Q: A glutamate sits among the hydrophobic side chains on the strands of our target, a PilZ domain protein from Clostridium, near an asparagine-rich loop. The binder is a nanobody, numbered sequentially rather than by an antibody scheme.

Target: MEDAYSYLFNRDQKIRKDIRANERIKYNNHFKVIGINNKNCNYQVFGVDISVSGMGFLTEVQLEKGDLLEIVFRYKNVDIPAVLKIVHVNLCDKGFFVGARFIVLKDTYKKILKQR

Starting nanobody: QVQLVESGGGSVQAGGSLRLSCAASGSISSINTMGWFRQAPGKEREGVAALRRSDGSTYYADSVKGRFTVSLDNAKNTVYLQMNSLKPEDTALYYCAAGKFGYLLWKYGYPPDYWGQGTQVTVSA

How do they meet?

A: All structures and binding effects here come from computation, not measurement. The glutamate, target Glu70, forms a salt bridge with the nanobody's Arg52. CDR1 and CDR2 meet the target loop from Asn38 to Asn40, while CDR3 lies across strands bearing Ile34, Val72, Pro81, Val83 and Val104. Each trial alters the parent, the best nanobody so far.

Q: What happens with R52G in CDR2 and F101Y in CDR3?

A: Predicted affinity falls, and no reliable pose emerges. Arg52 hydrogen-bonds to target Asn38 and Asn40 besides pairing with Glu70, and glycine has no side chain for either job. Tyrosine adds a hydroxyl where Phe101 rests on target Glu70, Val83 and Val104. Either substitution could be responsible.

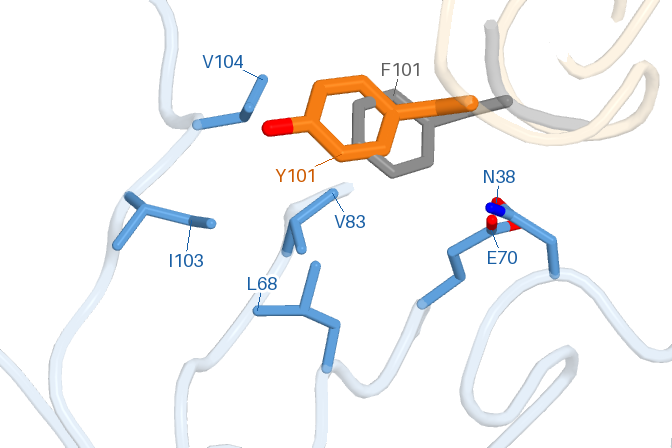
F101Y near target Glu70, Val83 and Val104, with the old side chain gray, the new one orange and target residues blue. These views use one predicted model apiece and draw its polar contacts as dashes; the text follows the consensus of the predictions, so the two can differ.

Q: And N32R, in CDR1?

A: Predicted affinity is lower. Asn32 lies against target Asn38, but the variant cannot be placed with confidence. A long, charged side chain may suit that spot poorly.

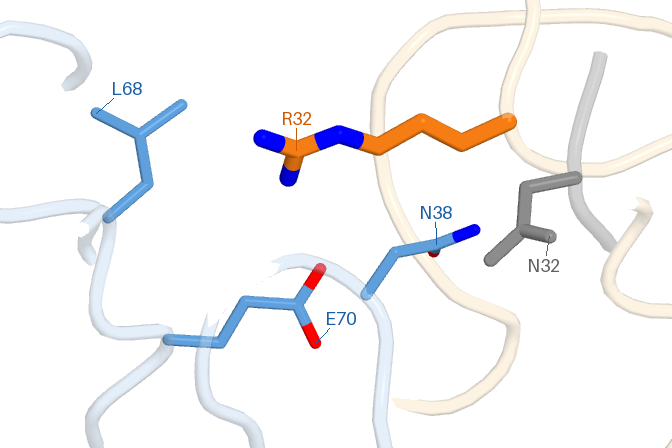
N32R with target Asn38, Leu68 and Glu70.

Q: What does S54R do in CDR2?

A: It raises predicted affinity and becomes the parent. Ser54 hydrogen-bonds to the backbone of target Asn38. Arginine bonds to the backbone of Asn37 instead and lies along Asn38 and Lys39. That broader contact may outweigh having its positive charge near the lysine's.

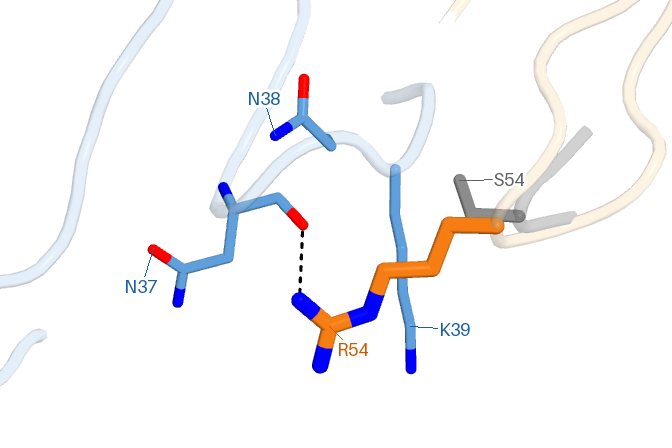
S54R beside target Asn37, Asn38 and Lys39.

Q: How about Y110R, in CDR3?

A: Predicted affinity falls sharply, with no trustworthy pose. In the parent, Tyr110 rests on target Val104 and Lys106. Arginine would give up the aromatic ring and bring like charges together, both plausible costs.

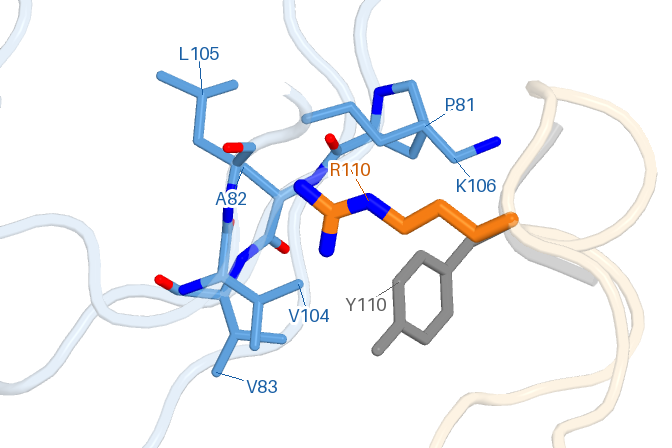
Y110R laid onto the parent's pose, with target Pro81, Val104 and Lys106.

Q: And G109K, next door?

A: Predicted affinity is lower, and the pose is uncertain. Gly109 hydrogen-bonds through its backbone to target Lys106. A lysine here might restrict the loop's shape or repel the target's own lysine.

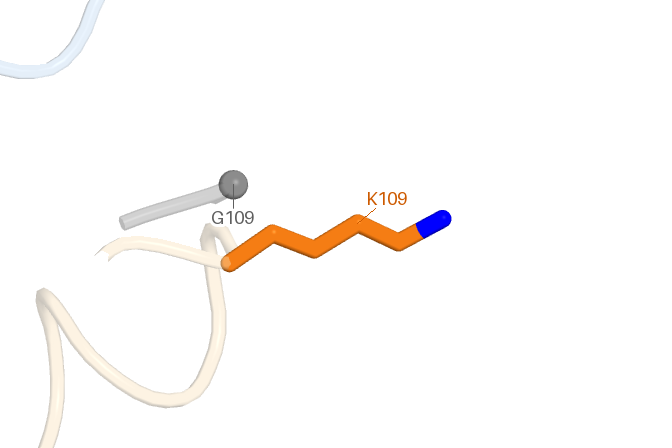
G109K, with no target residue close enough to draw.

Q: What comes of R52N?

A: A large fall in predicted affinity, without a dependable pose. Asparagine can still form hydrogen bonds, but it lacks the charge that pairs Arg52 with target Glu70 and is probably too short to span Asn38, Lys39 and Asn40. This lone substitution shows that the arginine matters to the prediction.

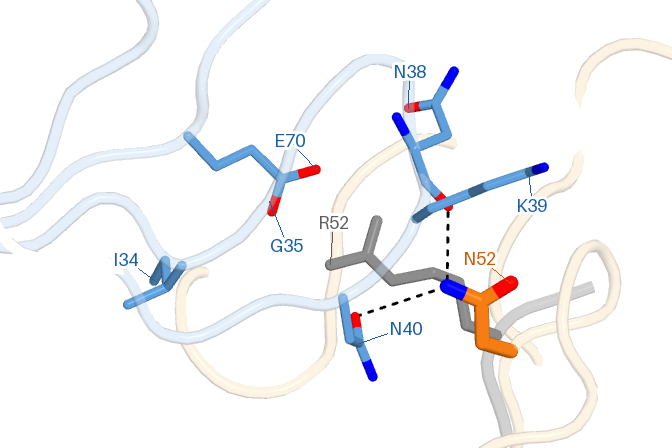
R52N among target Asn38, Lys39, Asn40 and Glu70.

Q: What about R52Y with K100V in CDR3?

A: Predicted affinity is far lower, and the binding position is unresolved. Tyrosine offers bulk but no salt bridge to target Glu70, while the parent's Lys100 only grazes Asn38. Losing the arginine is the likelier cause, though valine may contribute.

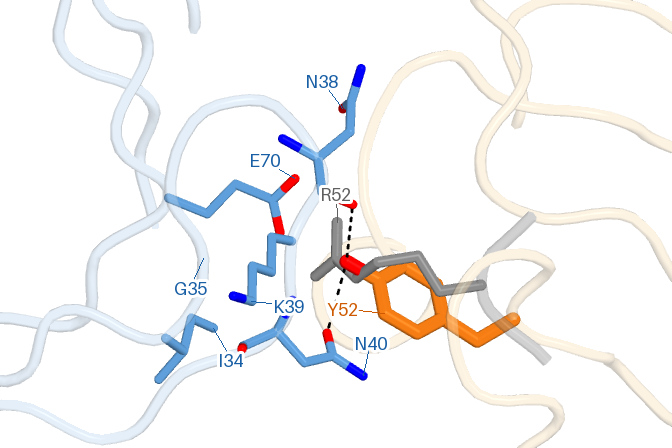
R52Y with target Asn38, Lys39, Asn40 and Glu70.

Q: How does N32Q fare?

A: Predicted affinity is essentially unchanged, so the parent stays. Glutamine leans on target Asn38 as asparagine does, though the nanobody's Arg52 and Ser57 stop packing against Asn40. A slightly longer neutral amide seems tolerated.

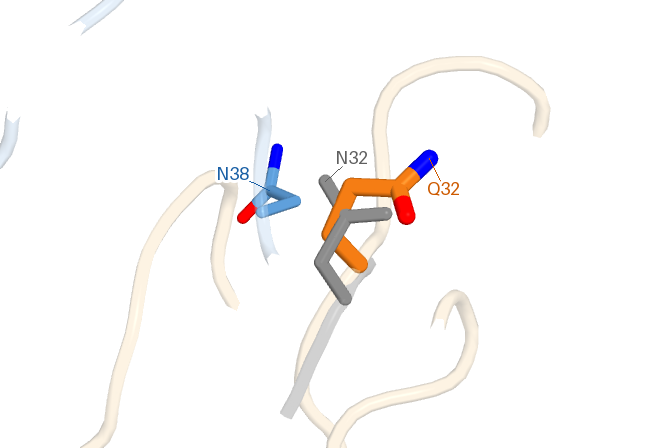
N32Q next to target Asn38.

Q: And T33S, also in CDR1?

A: Predicted affinity rises, and this becomes the parent. Neither threonine nor serine touches the target consistently. Elsewhere, the nanobody's Tyr103 gains a hydrogen bond to target Asn40, while Arg52 and Ser57 lose their packing on it and Arg54 loses its bond to Asn37. Removing a methyl group may let the loops resettle, but the contacts do not clearly explain the gain.

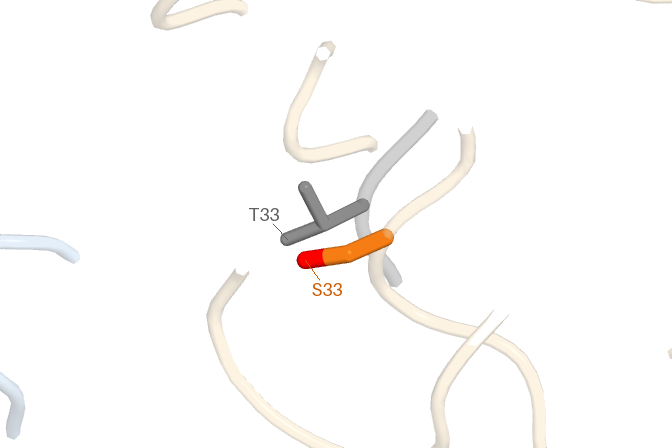
T33S, with no target residue near enough to show.

Q: What does F101W do?

A: Predicted affinity is higher, so tryptophan is carried forward. It keeps phenylalanine's contacts with target Glu70, Val83, Ile103 and Val104 and also reaches Leu68. The larger ring probably covers this mostly hydrophobic patch more fully. Meanwhile, the nanobody's Arg52 packs on target Asn40 again, and its Tyr108 gains a hydrogen bond to Lys32.

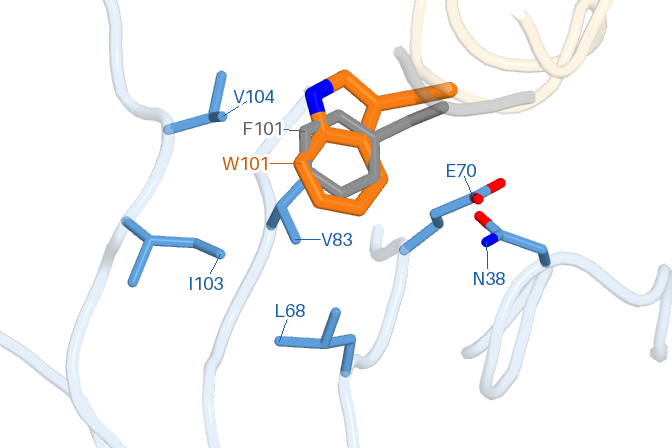
F101W with target Leu68, Glu70, Val83, Ile103 and Val104.

Q: Suppose D55H in CDR2 comes with K100N?

A: Predicted affinity falls steeply. Histidine still touches target Lys39 but loses Asp55's hydrogen bond to the Asn40 backbone, along with a negative charge that may suit the lysine. Asn100, like Lys100, merely brushes target Asn38. The nanobody's Arg52 and Arg54 also lose contacts with this loop, while its Gly109 and Tyr110 gain hydrogen bonds elsewhere. A loosened CDR2 is a plausible cause, but neither substitution is isolated.

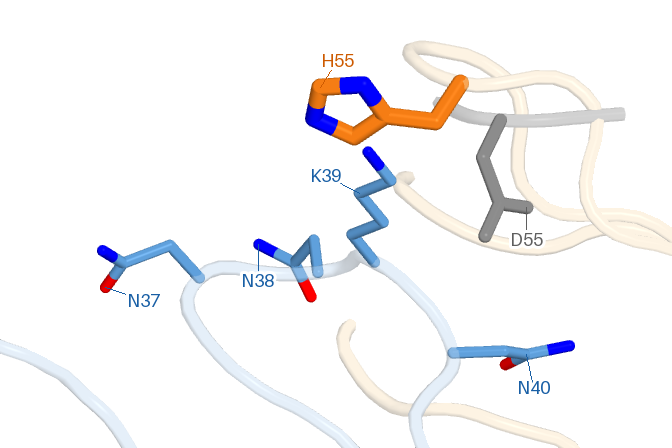
D55H beside target Asn38, Lys39 and Asn40.

Q: And Y108S together with Y110D?

A: Predicted affinity is much lower, and no convincing pose forms. Tyr108 covers target Val72 and Pro81 and bonds to Lys32, while Tyr110 covers Pro81 and Val104. Small polar side chains would likely leave that nonpolar surface exposed, though each one's share is unknown.

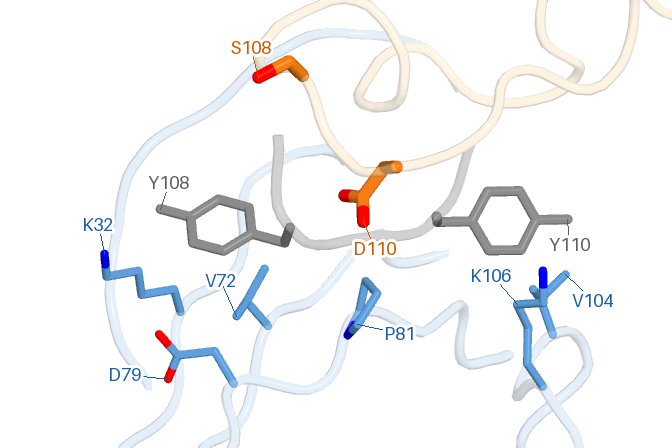
Y108S and Y110D laid onto the parent's pose, with target Lys32, Val72, Pro81 and Val104.

Q: What about N32D?

A: Predicted affinity falls a long way, and the pose is in doubt. Aspartate is about the size of the asparagine touching target Asn38, so charge is the suspect, perhaps because target Glu70 is nearby. With arginine also unfavorable and glutamine tolerated, this position appears to prefer a neutral side chain.

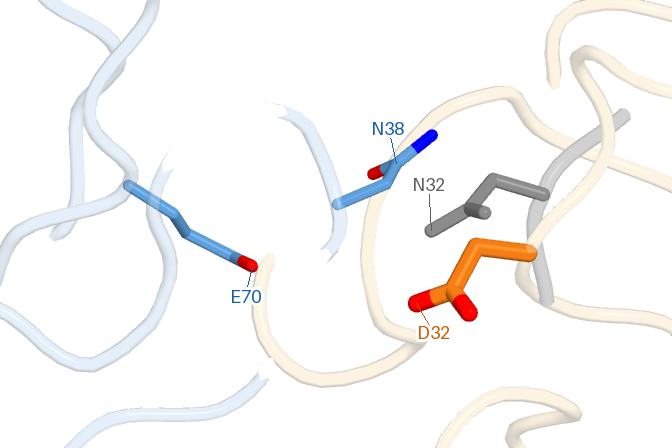
N32D near target Asn38 and Glu70.

Q: What follows from L105P, in CDR3?

A: Lower predicted affinity. Leu105 nestles against target Ile34, Glu70 and Pro81, whereas proline makes no lasting contact. The nanobody's Arg52 and Ser57 also lose hydrogen bonds to the asparagine loop, although new bonds appear elsewhere. Proline's short ring and constrained backbone may both disturb the fit.

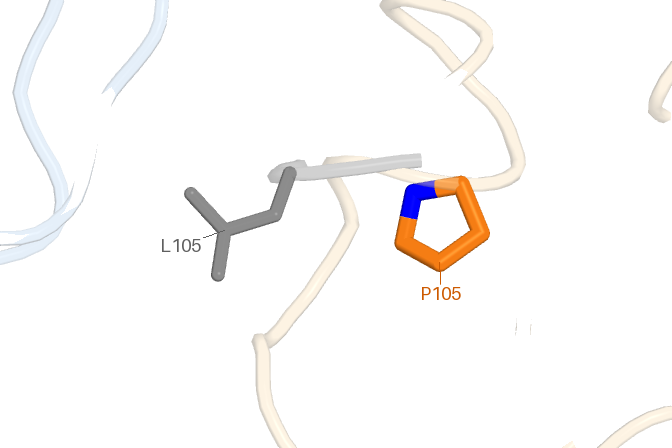
L105P, with the parent laid onto the new pose and no target residue close enough to draw.

Q: And R54S with L104R in CDR3?

A: Predicted affinity rises, and the pair is kept. The restored Ser54 gives up arginine's contact with target Lys39 but hydrogen-bonds to the Asn38 backbone again. Leu104 only packs on target Ile34. Arg104 keeps that contact and adds hydrogen bonds to Asn42 and to the backbones of Ile34 and Cys41. The nanobody loses Arg52's packing on Asn40 and Tyr108's bond to Lys32. Arginine's nonpolar stem and polar tip seem well matched to this spot, but the gain belongs to the two substitutions together.

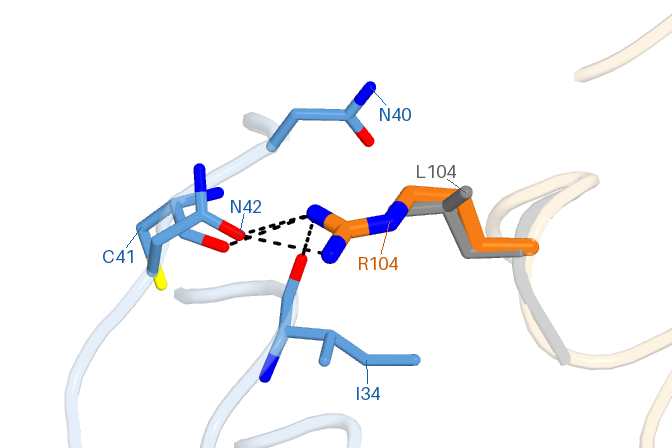
L104R with target Ile34, Asn40, Cys41 and Asn42.

Q: Which design is best overall?

A: That one, which differs from the start by T33S, F101W and L104R. Its predicted affinity is far higher than the starting nanobody's, and its interface is modelled with confidence.

Final nanobody: QVQLVESGGGSVQAGGSLRLSCAASGSISSINSMGWFRQAPGKEREGVAALRRSDGSTYYADSVKGRFTVSLDNAKNTVYLQMNSLKPEDTALYYCAAGKWGYRLWKYGYPPDYWGQGTQVTVSA

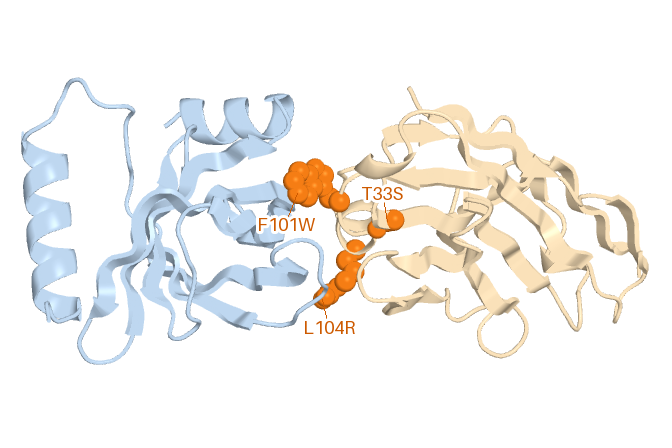
The final complex, with the target pale blue, the nanobody pale orange and the side chains that differ from the start as orange spheres.

Q: So what does this target want from a binder?

A: The predictions favor polar contacts along its asparagine loop and broad nonpolar cover over its strands. At the loop, keep the nanobody's Arg52, which links it to target Glu70, with Asp55, Ser57 and Tyr103 bonding to target Asn40. Binder position 32 prefers a neutral amide, 33 favors serine over threonine, and 54 accommodates serine or arginine. Arg104, tried only alongside Ser54, extends the hydrogen bonding to target Cys41 and Asn42.

On the strands, the predictions favor the nanobody's Trp101 over the target patch of Leu68, Val83, Ile103 and Val104, its Leu105 against Ile34, and its Tyr108 and Tyr110 around Pro81. They count against replacing Arg52, putting a charge at binder position 32, placing proline at 105 or lysine at 109, and trading those two tyrosines for charged or small polar side chains.